Side-chain replacements in a nanobody directed at a bacterial polyketide cyclase

The site on this bacterial polyketide cyclase poses a problem of mixed chemistry. Acidic side chains and arginines share the surface with phenylalanines and leucines, so a binder must cover nonpolar groups while accommodating charges of both signs.

Target sequence: MPNVRLEENKQTVLAFYQAAINDKDHDAASKLLDHHYVQHNPRIADGLEGFREFVETLKADFPHLRAEVKRIFAEGDHVIAHVHGVRVPGGPETAIVDIFRLEEGRIAEHWDVMQQVPDEARNQNGMF

Starting nanobody sequence: EVQLVESGGGLVQPGGSLRLSCAASGFILSYFPMSWVRQAPGKGLEWIGRIDKSGDTDYNPSLKSLVTISRDNSKNTLYLQMNSLRAEDTATYYCAKEKSDIFDDPPEKGVLAYWGQGTTVTVSS

Structure prediction before any mutation:
Amino acid sequence: MPNVRLEENKQTVLAFYQAAINDKDHDAASKLLDHHYVQHNPRIADGLEGFREFVETLKADFPHLRAEVKRIFAEGDHVIAHVHGVRVPGGPETAIVDIFRLEEGRIAEHWDVMQQVPDEARNQNGMF
Amino acid sequence: EVQLVESGGGLVQPGGSLRLSCAASGFILSYFPMSWVRQAPGKGLEWIGRIDKSGDTDYNPSLKSLVTISRDNSKNTLYLQMNSLRAEDTATYYCAKEKSDIFDDPPEKGVLAYWGQGTTVTVSS
Repeated sequence: MPNVRLEENKQTVLAFYQAAINDKDHDAASKLLDHHYVQHNPRIADGLEGFREFVETLKADFPHLRAEVKRIFAEGDHVIAHVHGVRVPGGPETAIVDIFRLEEGRIAEHWDVMQQVPDEARNQNGMF
Repeated sequence: EVQLVESGGGLVQPGGSLRLSCAASGFILSYFPMSWVRQAPGKGLEWIGRIDKSGDTDYNPSLKSLVTISRDNSKNTLYLQMNSLRAEDTATYYCAKEKSDIFDDPPEKGVLAYWGQGTTVTVSS
């Protein structure tokens, strides 16, 4: 598989984080999605309509949410990102691993796992 | 910015009916479950009922026969219809929006995160 496609897929996912999460711009972000977009997060409704609802939820409930991609990997048609979510400066933080499948340069499918950054840690290394 | 403004309160005779409105702005009402809550003078909060995204309603069993929750999505407005009002229904009535659980936070946080200033209903002869 060409390395150019892997880099293009990573750039698409980075652009998606900026448009969807940081800018909360449904129109811009939807251009990066396949029209048969499939969602596996059980708290988010499926398809493009579910994605619109998700972005509107962020605008209403988490207007200051920022996502910072810490590590990003691509293999085959999948991209995996390790993401630091901050709801407000100094507020709750979330460690996220997102998995995307891309099809013809568009995001077609999404999975994730999340863990809240705890108040206490048994080491001093942080989660990022 | 999420804003909720209740209206339609006032003085009503026992046995009367009243419809309260809750105008929502800064969000699309139909994407979120919404609740009505009341507080009688000197009392705690009492949950009245909830309408979910699909329009299905769930009510406090003690109030179920007296209230109906509805919405008009084209006006981004939530309604509470109250019938057969009694003196004990005198209270300030609030509409409230749930905060999304997309982060799966501990459940001890408040479910109803956004509230209006309320509208007062007085049931008196």

Every structure and binding outcome described here comes from computational prediction, not measurement. Residues are numbered sequentially along each chain, without an antibody numbering scheme.

In the starting model, the binder's first two complementarity-determining loops, CDR1 and CDR2, meet a helical stretch of the target that includes E53, E56 and T57. CDR3 reaches target D61, the nonpolar F62 and L65, and the loop arginines R43 and R87. Each mutant is made from the baseline, the best design so far, and compared with it. All replacements are in the binder.

1. K99L with D104G, both in CDR3, is predicted to be beneficial. Lysine 99 lies against target D61 and F62, whereas leucine meets only D61 in this model. Glycine 104 gives up a salt bridge to target R43, and binder F103 loses contact with target T94. These losses do not explain the gain. Both replacements enter the baseline.

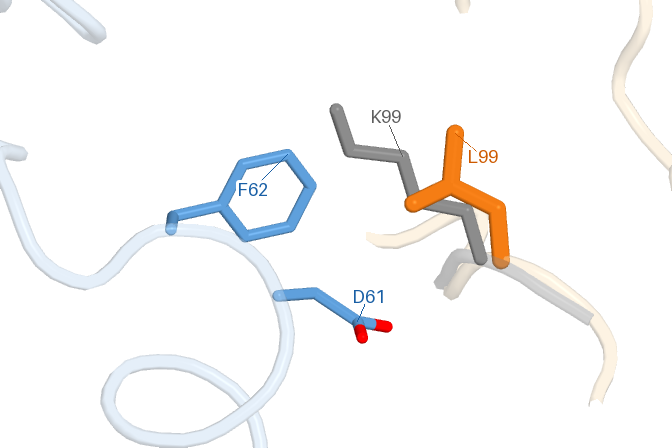
K99L beside target D61 and F62, with the old side chain in gray, the new one in orange and target residues in blue. These views use one predicted model apiece and draw its polar contacts as dashes; the text follows the consensus of the predictions, so the two can differ.

2. Y31K with D101Y is predicted to be strongly deleterious. In the baseline, Y31 of CDR1 hydrogen-bonds to target E49 and R52 and rests against E53 and E56, while binder D101 pairs with target R43. The mutant cannot be placed reliably on the target, and the effects of its replacements cannot be separated.

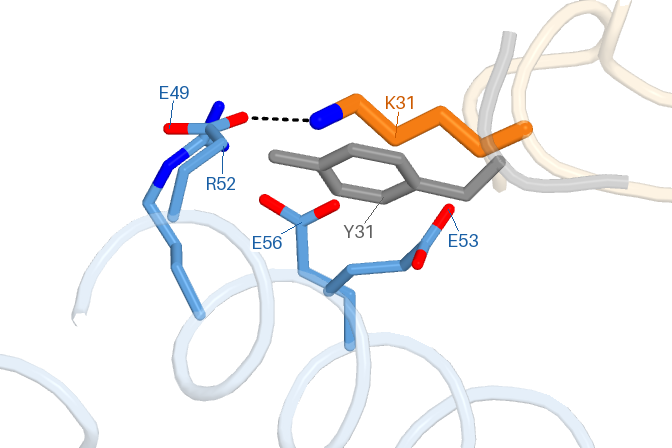
Y31K with target E49, R52, E53 and E56.

3. For F32H with P33A, both in CDR1, the prediction is beneficial. Histidine keeps the phenylalanine's contact with target T57 but not with A60, and neither residue at position 33 touches the target consistently. A more polar ring or a less constrained backbone may help, although the contacts establish neither. The pair is carried forward.

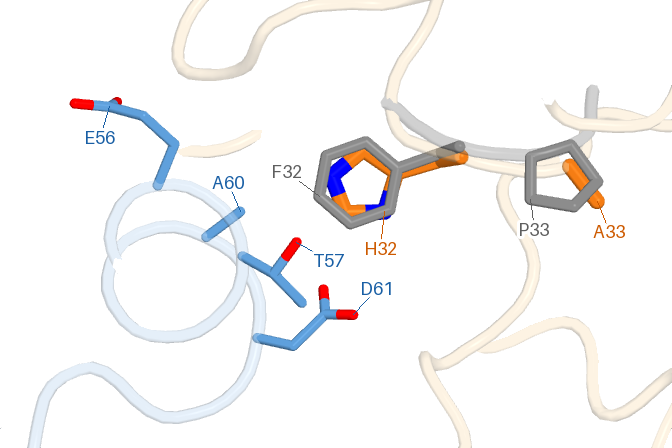
F32H and P33A with target E56, T57, A60 and D61.

4. Combining L99E and D105G is predicted to be strongly deleterious. Glutamate 99 lies against target D61 and F62, as leucine does in the current baseline. Glycine 105 loses a salt bridge to target R87 and contact with Q116, while binder F103 gains contact with target M114. Repulsion between the new carboxylate and target D61 is a plausible cause, but the glycine may also contribute.

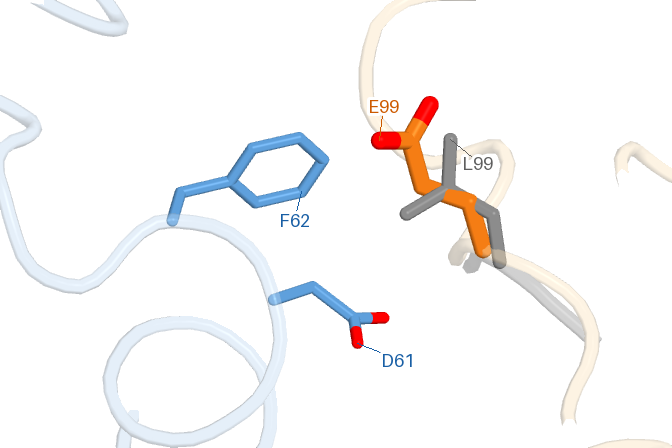
L99E beside target D61 and F62.

5. The mutant carrying Y31H and S100H has a strongly deleterious predicted outcome. No dependable binding geometry emerges to compare with the tyrosine's contacts on the target helix. Binder S100 bonds to target D61 through its backbone, which histidine could in principle also do, though a larger side chain might crowd the loop.

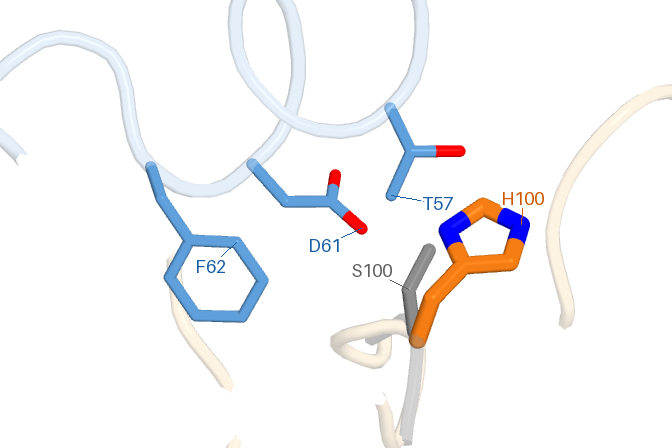
S100H with target T57, D61 and F62.

6. I28L with Y31N is predicted to be strongly deleterious. Both original CDR1 residues rest against target E56, and the mutant's position on the target is uncertain. Leucine preserves nonpolar character, whereas asparagine removes an aromatic ring, so position 31 is the likelier cause, though it is not isolated here.

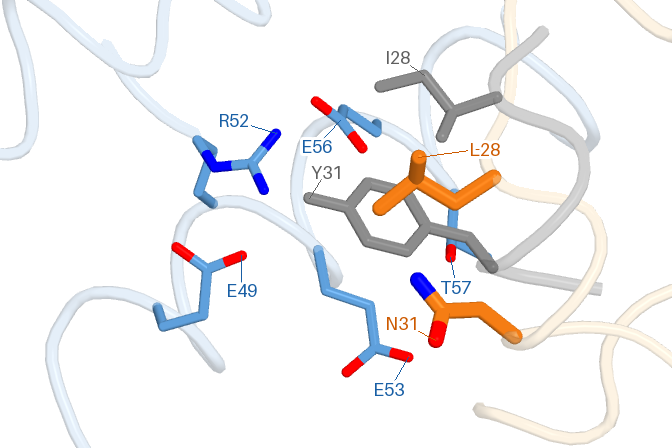
Y31N and I28L with target E49, R52, E53, E56 and T57.

7. The prediction for Y31K with F103S is strongly deleterious. In the baseline, binder F103 sits against target F62, L65 and R87, a surface that serine is probably too small and polar to cover. With an aromatic residue removed from both CDR1 and CDR3, the model yields no trustworthy complex.

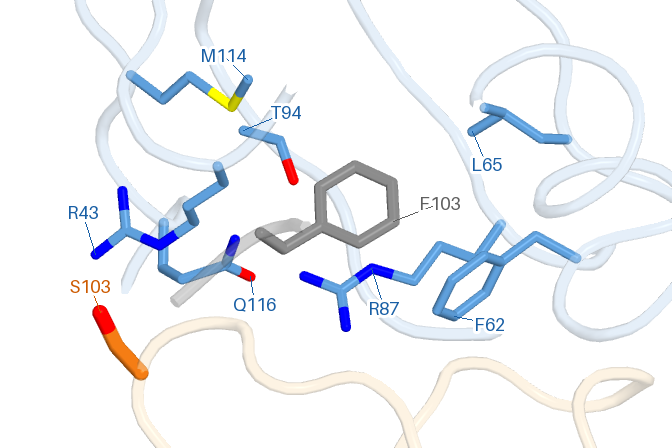
F103S, overlaid on the earlier design's pose, with target R43, F62, L65, R87, T94, M114 and Q116.

8. D101N with D105N is predicted to be neutral. Asparagine 101 retains the backbone hydrogen bond to target R43, while asparagine 105 loses the salt bridge to target R87 and the contact with Q116. Neither negative charge appears essential, which points toward L99E in mutant 4, although glycine and asparagine at 105 need not behave alike. The baseline is unchanged.

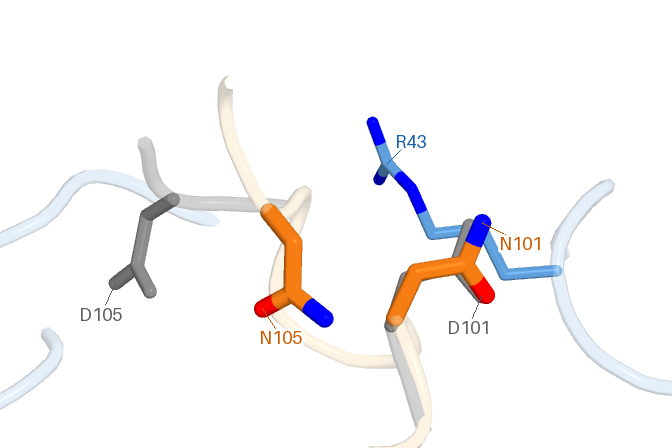
D105N and D101N with target R43, the earlier binder overlaid on the new pose.

9. Y31R alone is predicted to be strongly deleterious. The tyrosine's hydrogen bonds and packing give way to a complex with no well-defined arrangement. Arginine might seem suited to target E49, E53 and E56, but target R52 is also close. The position probably calls for the shape and hydroxyl of tyrosine more than for positive charge.

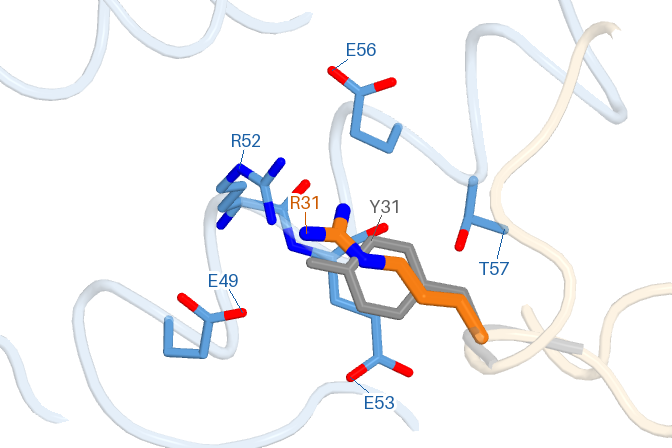
Y31R, overlaid on the earlier design's pose, with target E49, R52, E53, E56 and T57.

10. K97L, at the base of CDR3, has a strongly deleterious predicted effect. Lysine forms a salt bridge with target D61 that leucine cannot make, and the mutant finds no reliable placement. This single replacement suggests that the charge pair is important, although lysine may also support the loop's shape.

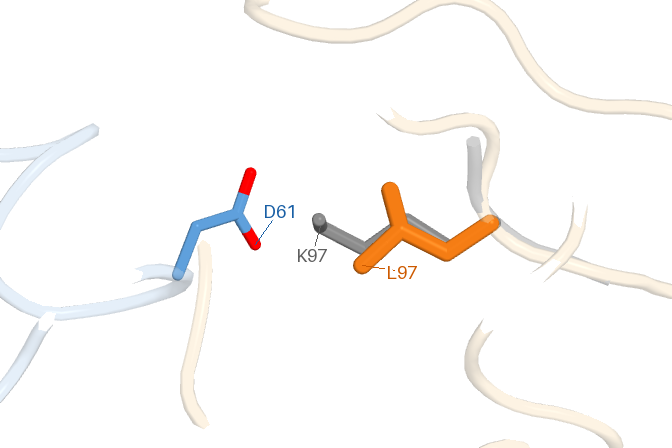
K97L, overlaid on the earlier design's pose, with target D61.

11. P107E in CDR3 is predicted to be beneficial. Neither proline nor glutamate makes a persistent target contact. Elsewhere, however, binder F103 gains a backbone hydrogen bond to target Q116, and binder E108 settles against target F62 and R87. The effect therefore seems indirect, perhaps because removing proline lets the loop fit more closely. E107 joins the baseline.

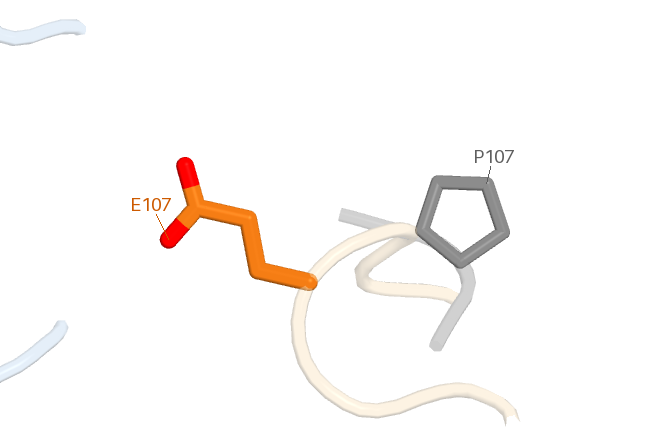
P107E, with the earlier binder overlaid on the new pose and no target residue near enough to draw.

12. For Y114H, at the end of CDR3, the prediction is neutral. Tyrosine hydrogen-bonds to the backbone of target A60, whereas histidine only grazes that residue. The bond appears to contribute little, and the baseline keeps tyrosine.

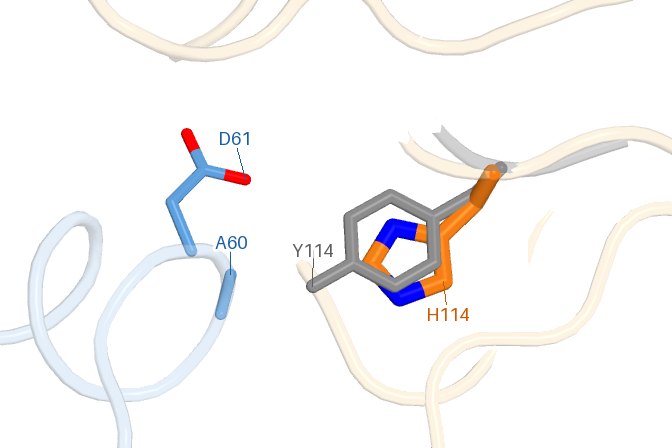
Y114H beside target A60 and D61.

13. D101W is predicted to be neutral. Tryptophan lies against target R43, which aspartate scarcely reaches in this baseline. Binder I102 gains a backbone hydrogen bond to target R43, and binder Y114 bonds to target D61. In exchange, binder F103 loses its bond to target Q116, binder D105 its bridge to target R87, and binder E108 its contact with target F62. Gains and losses may cancel, and the replacement is not retained.

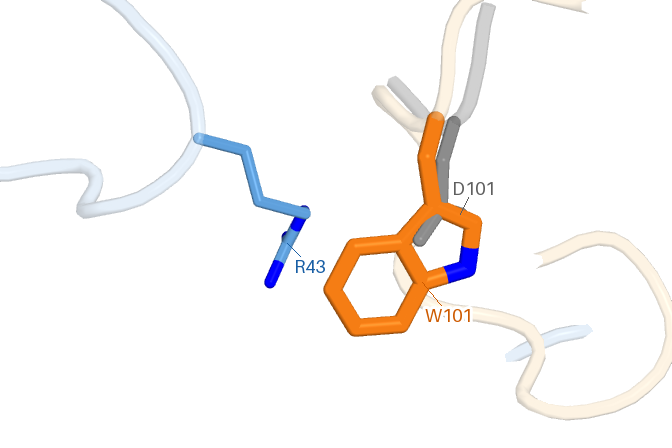
D101W beside target R43.

14. Together, I28W and Y31H are predicted to be strongly deleterious. Tryptophan 28 forms a hydrogen bond to target E56, which isoleucine only brushes. Histidine 31 still meets target E53 but lacks the tyrosine's bond to target R52 and its packing against E56. This agrees with the other losses of Y31, although a cost from the bulky tryptophan is not excluded.

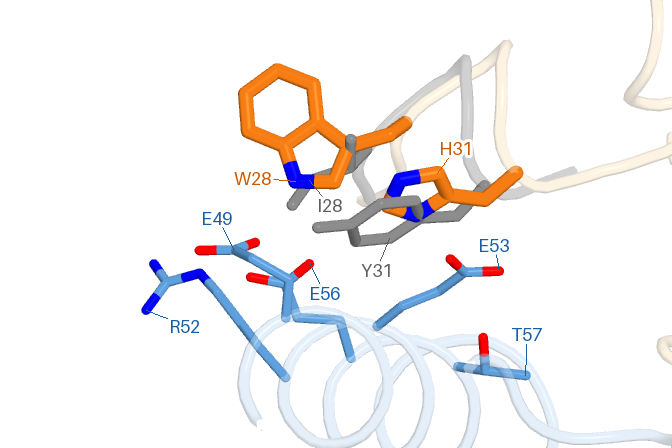
Y31H and I28W with target E49, R52, E53, E56 and T57.

15. L99N with Y114N gives a strongly deleterious prediction. Where leucine covers target D61 and F62, asparagine 99 makes only marginal contact with D61. Asparagine 114 loses the bond to target A60, and binder E108 no longer rests on target F62 and R87. Because position 114 tolerates histidine, lost nonpolar packing at 99 is a reasonable explanation, but removing the ring at 114 could also matter.

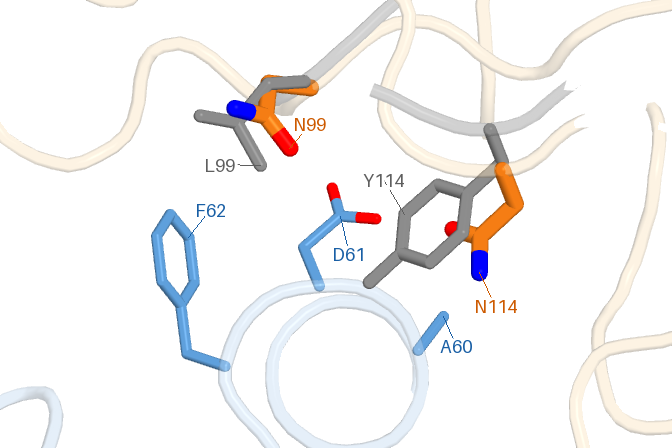
L99N and Y114N with target A60, D61 and F62.

16. The predicted effect of Y114F is neutral. Without the hydroxyl, the bond to the backbone of target A60 disappears, and the ring rests against target D61. As with histidine, that bond seems dispensable. The baseline stays as it is.

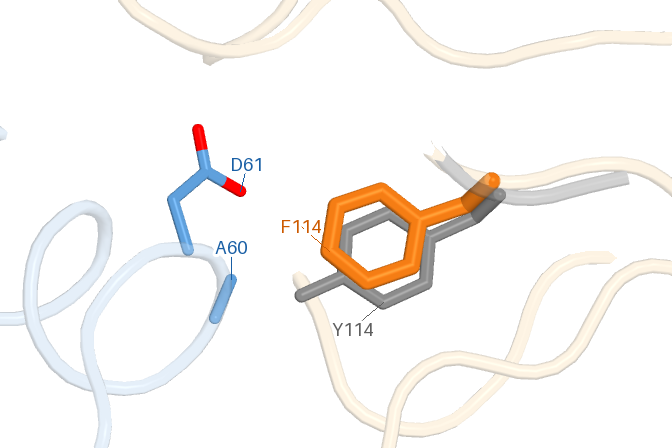
Y114F beside target A60 and D61.

17. G104Y with E108L is predicted to be deleterious. Glycine 104 hardly reaches target R43, whereas tyrosine lies against target R43 and M114 and hydrogen-bonds to N41. Leucine 108 loses the glutamate's salt bridge to target R87 and most of its contact with F62 and R87. That loss may outweigh the new contacts, or the loop may need glycine's flexibility. Neither replacement is kept.

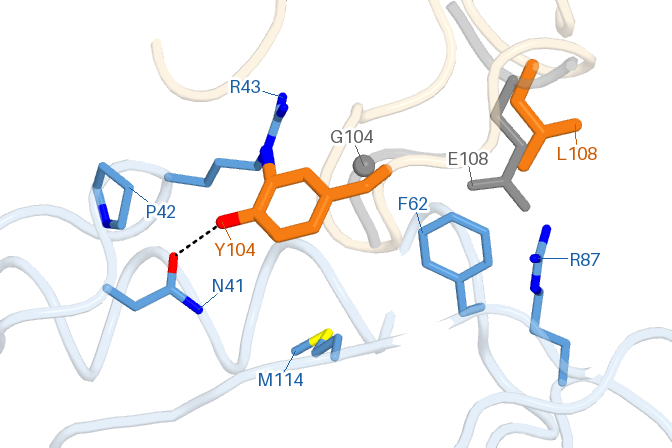
G104Y and E108L with target N41, P42, R43, F62, R87 and M114.

The best design is mutant 11, which carries F32H, P33A, K99L, D104G and P107E. It is predicted to be a large improvement on the starting nanobody, and its interface is modelled with confidence.

Final sequence: EVQLVESGGGLVQPGGSLRLSCAASGFILSYHAMSWVRQAPGKGLEWIGRIDKSGDTDYNPSLKSLVTISRDNSKNTLYLQMNSLRAEDTATYYCAKELSDIFGDPEEKGVLAYWGQGTTVTVSS

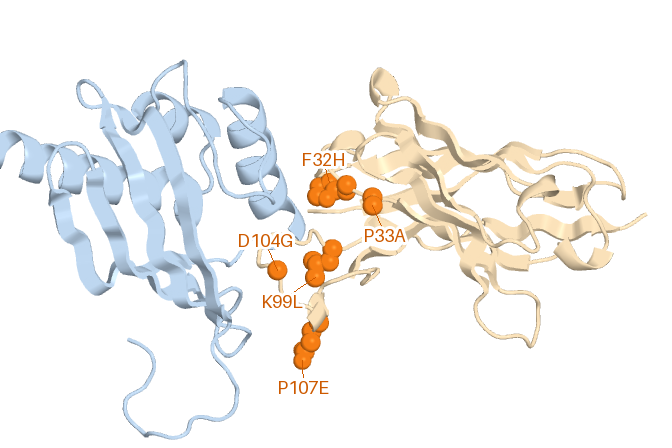
The final complex, with the target in pale blue, the binder in pale orange and side chains that differ from the start as orange spheres.

Against this target, the predictions most clearly favor tyrosine at binder position 31, facing target R52, E53 and E56, and lysine at 97, paired with target D61. Single replacements support both. The predictions also favor leucine at 99 against target D61 and F62, phenylalanine at 103 against target F62, L65 and R87, and glutamate at 108 beside target R87, although this evidence comes from paired replacements. Binder K53 pairs with target E53 and binder I102 covers target F54, T57 and F62, but neither position is varied.

Loop conformation appears to matter as well, since every beneficial mutant removes a proline or introduces a glycine. Binder position 101 accepts asparagine or tryptophan, 105 accepts asparagine, and 114 accepts histidine or phenylalanine, all without predicted gain. The predictions argue against basic or smaller polar residues at 31 and against removing the charge at 97. More tentatively, they disfavor glutamate or asparagine at 99, a small polar residue at 103, and a nonpolar one at 108.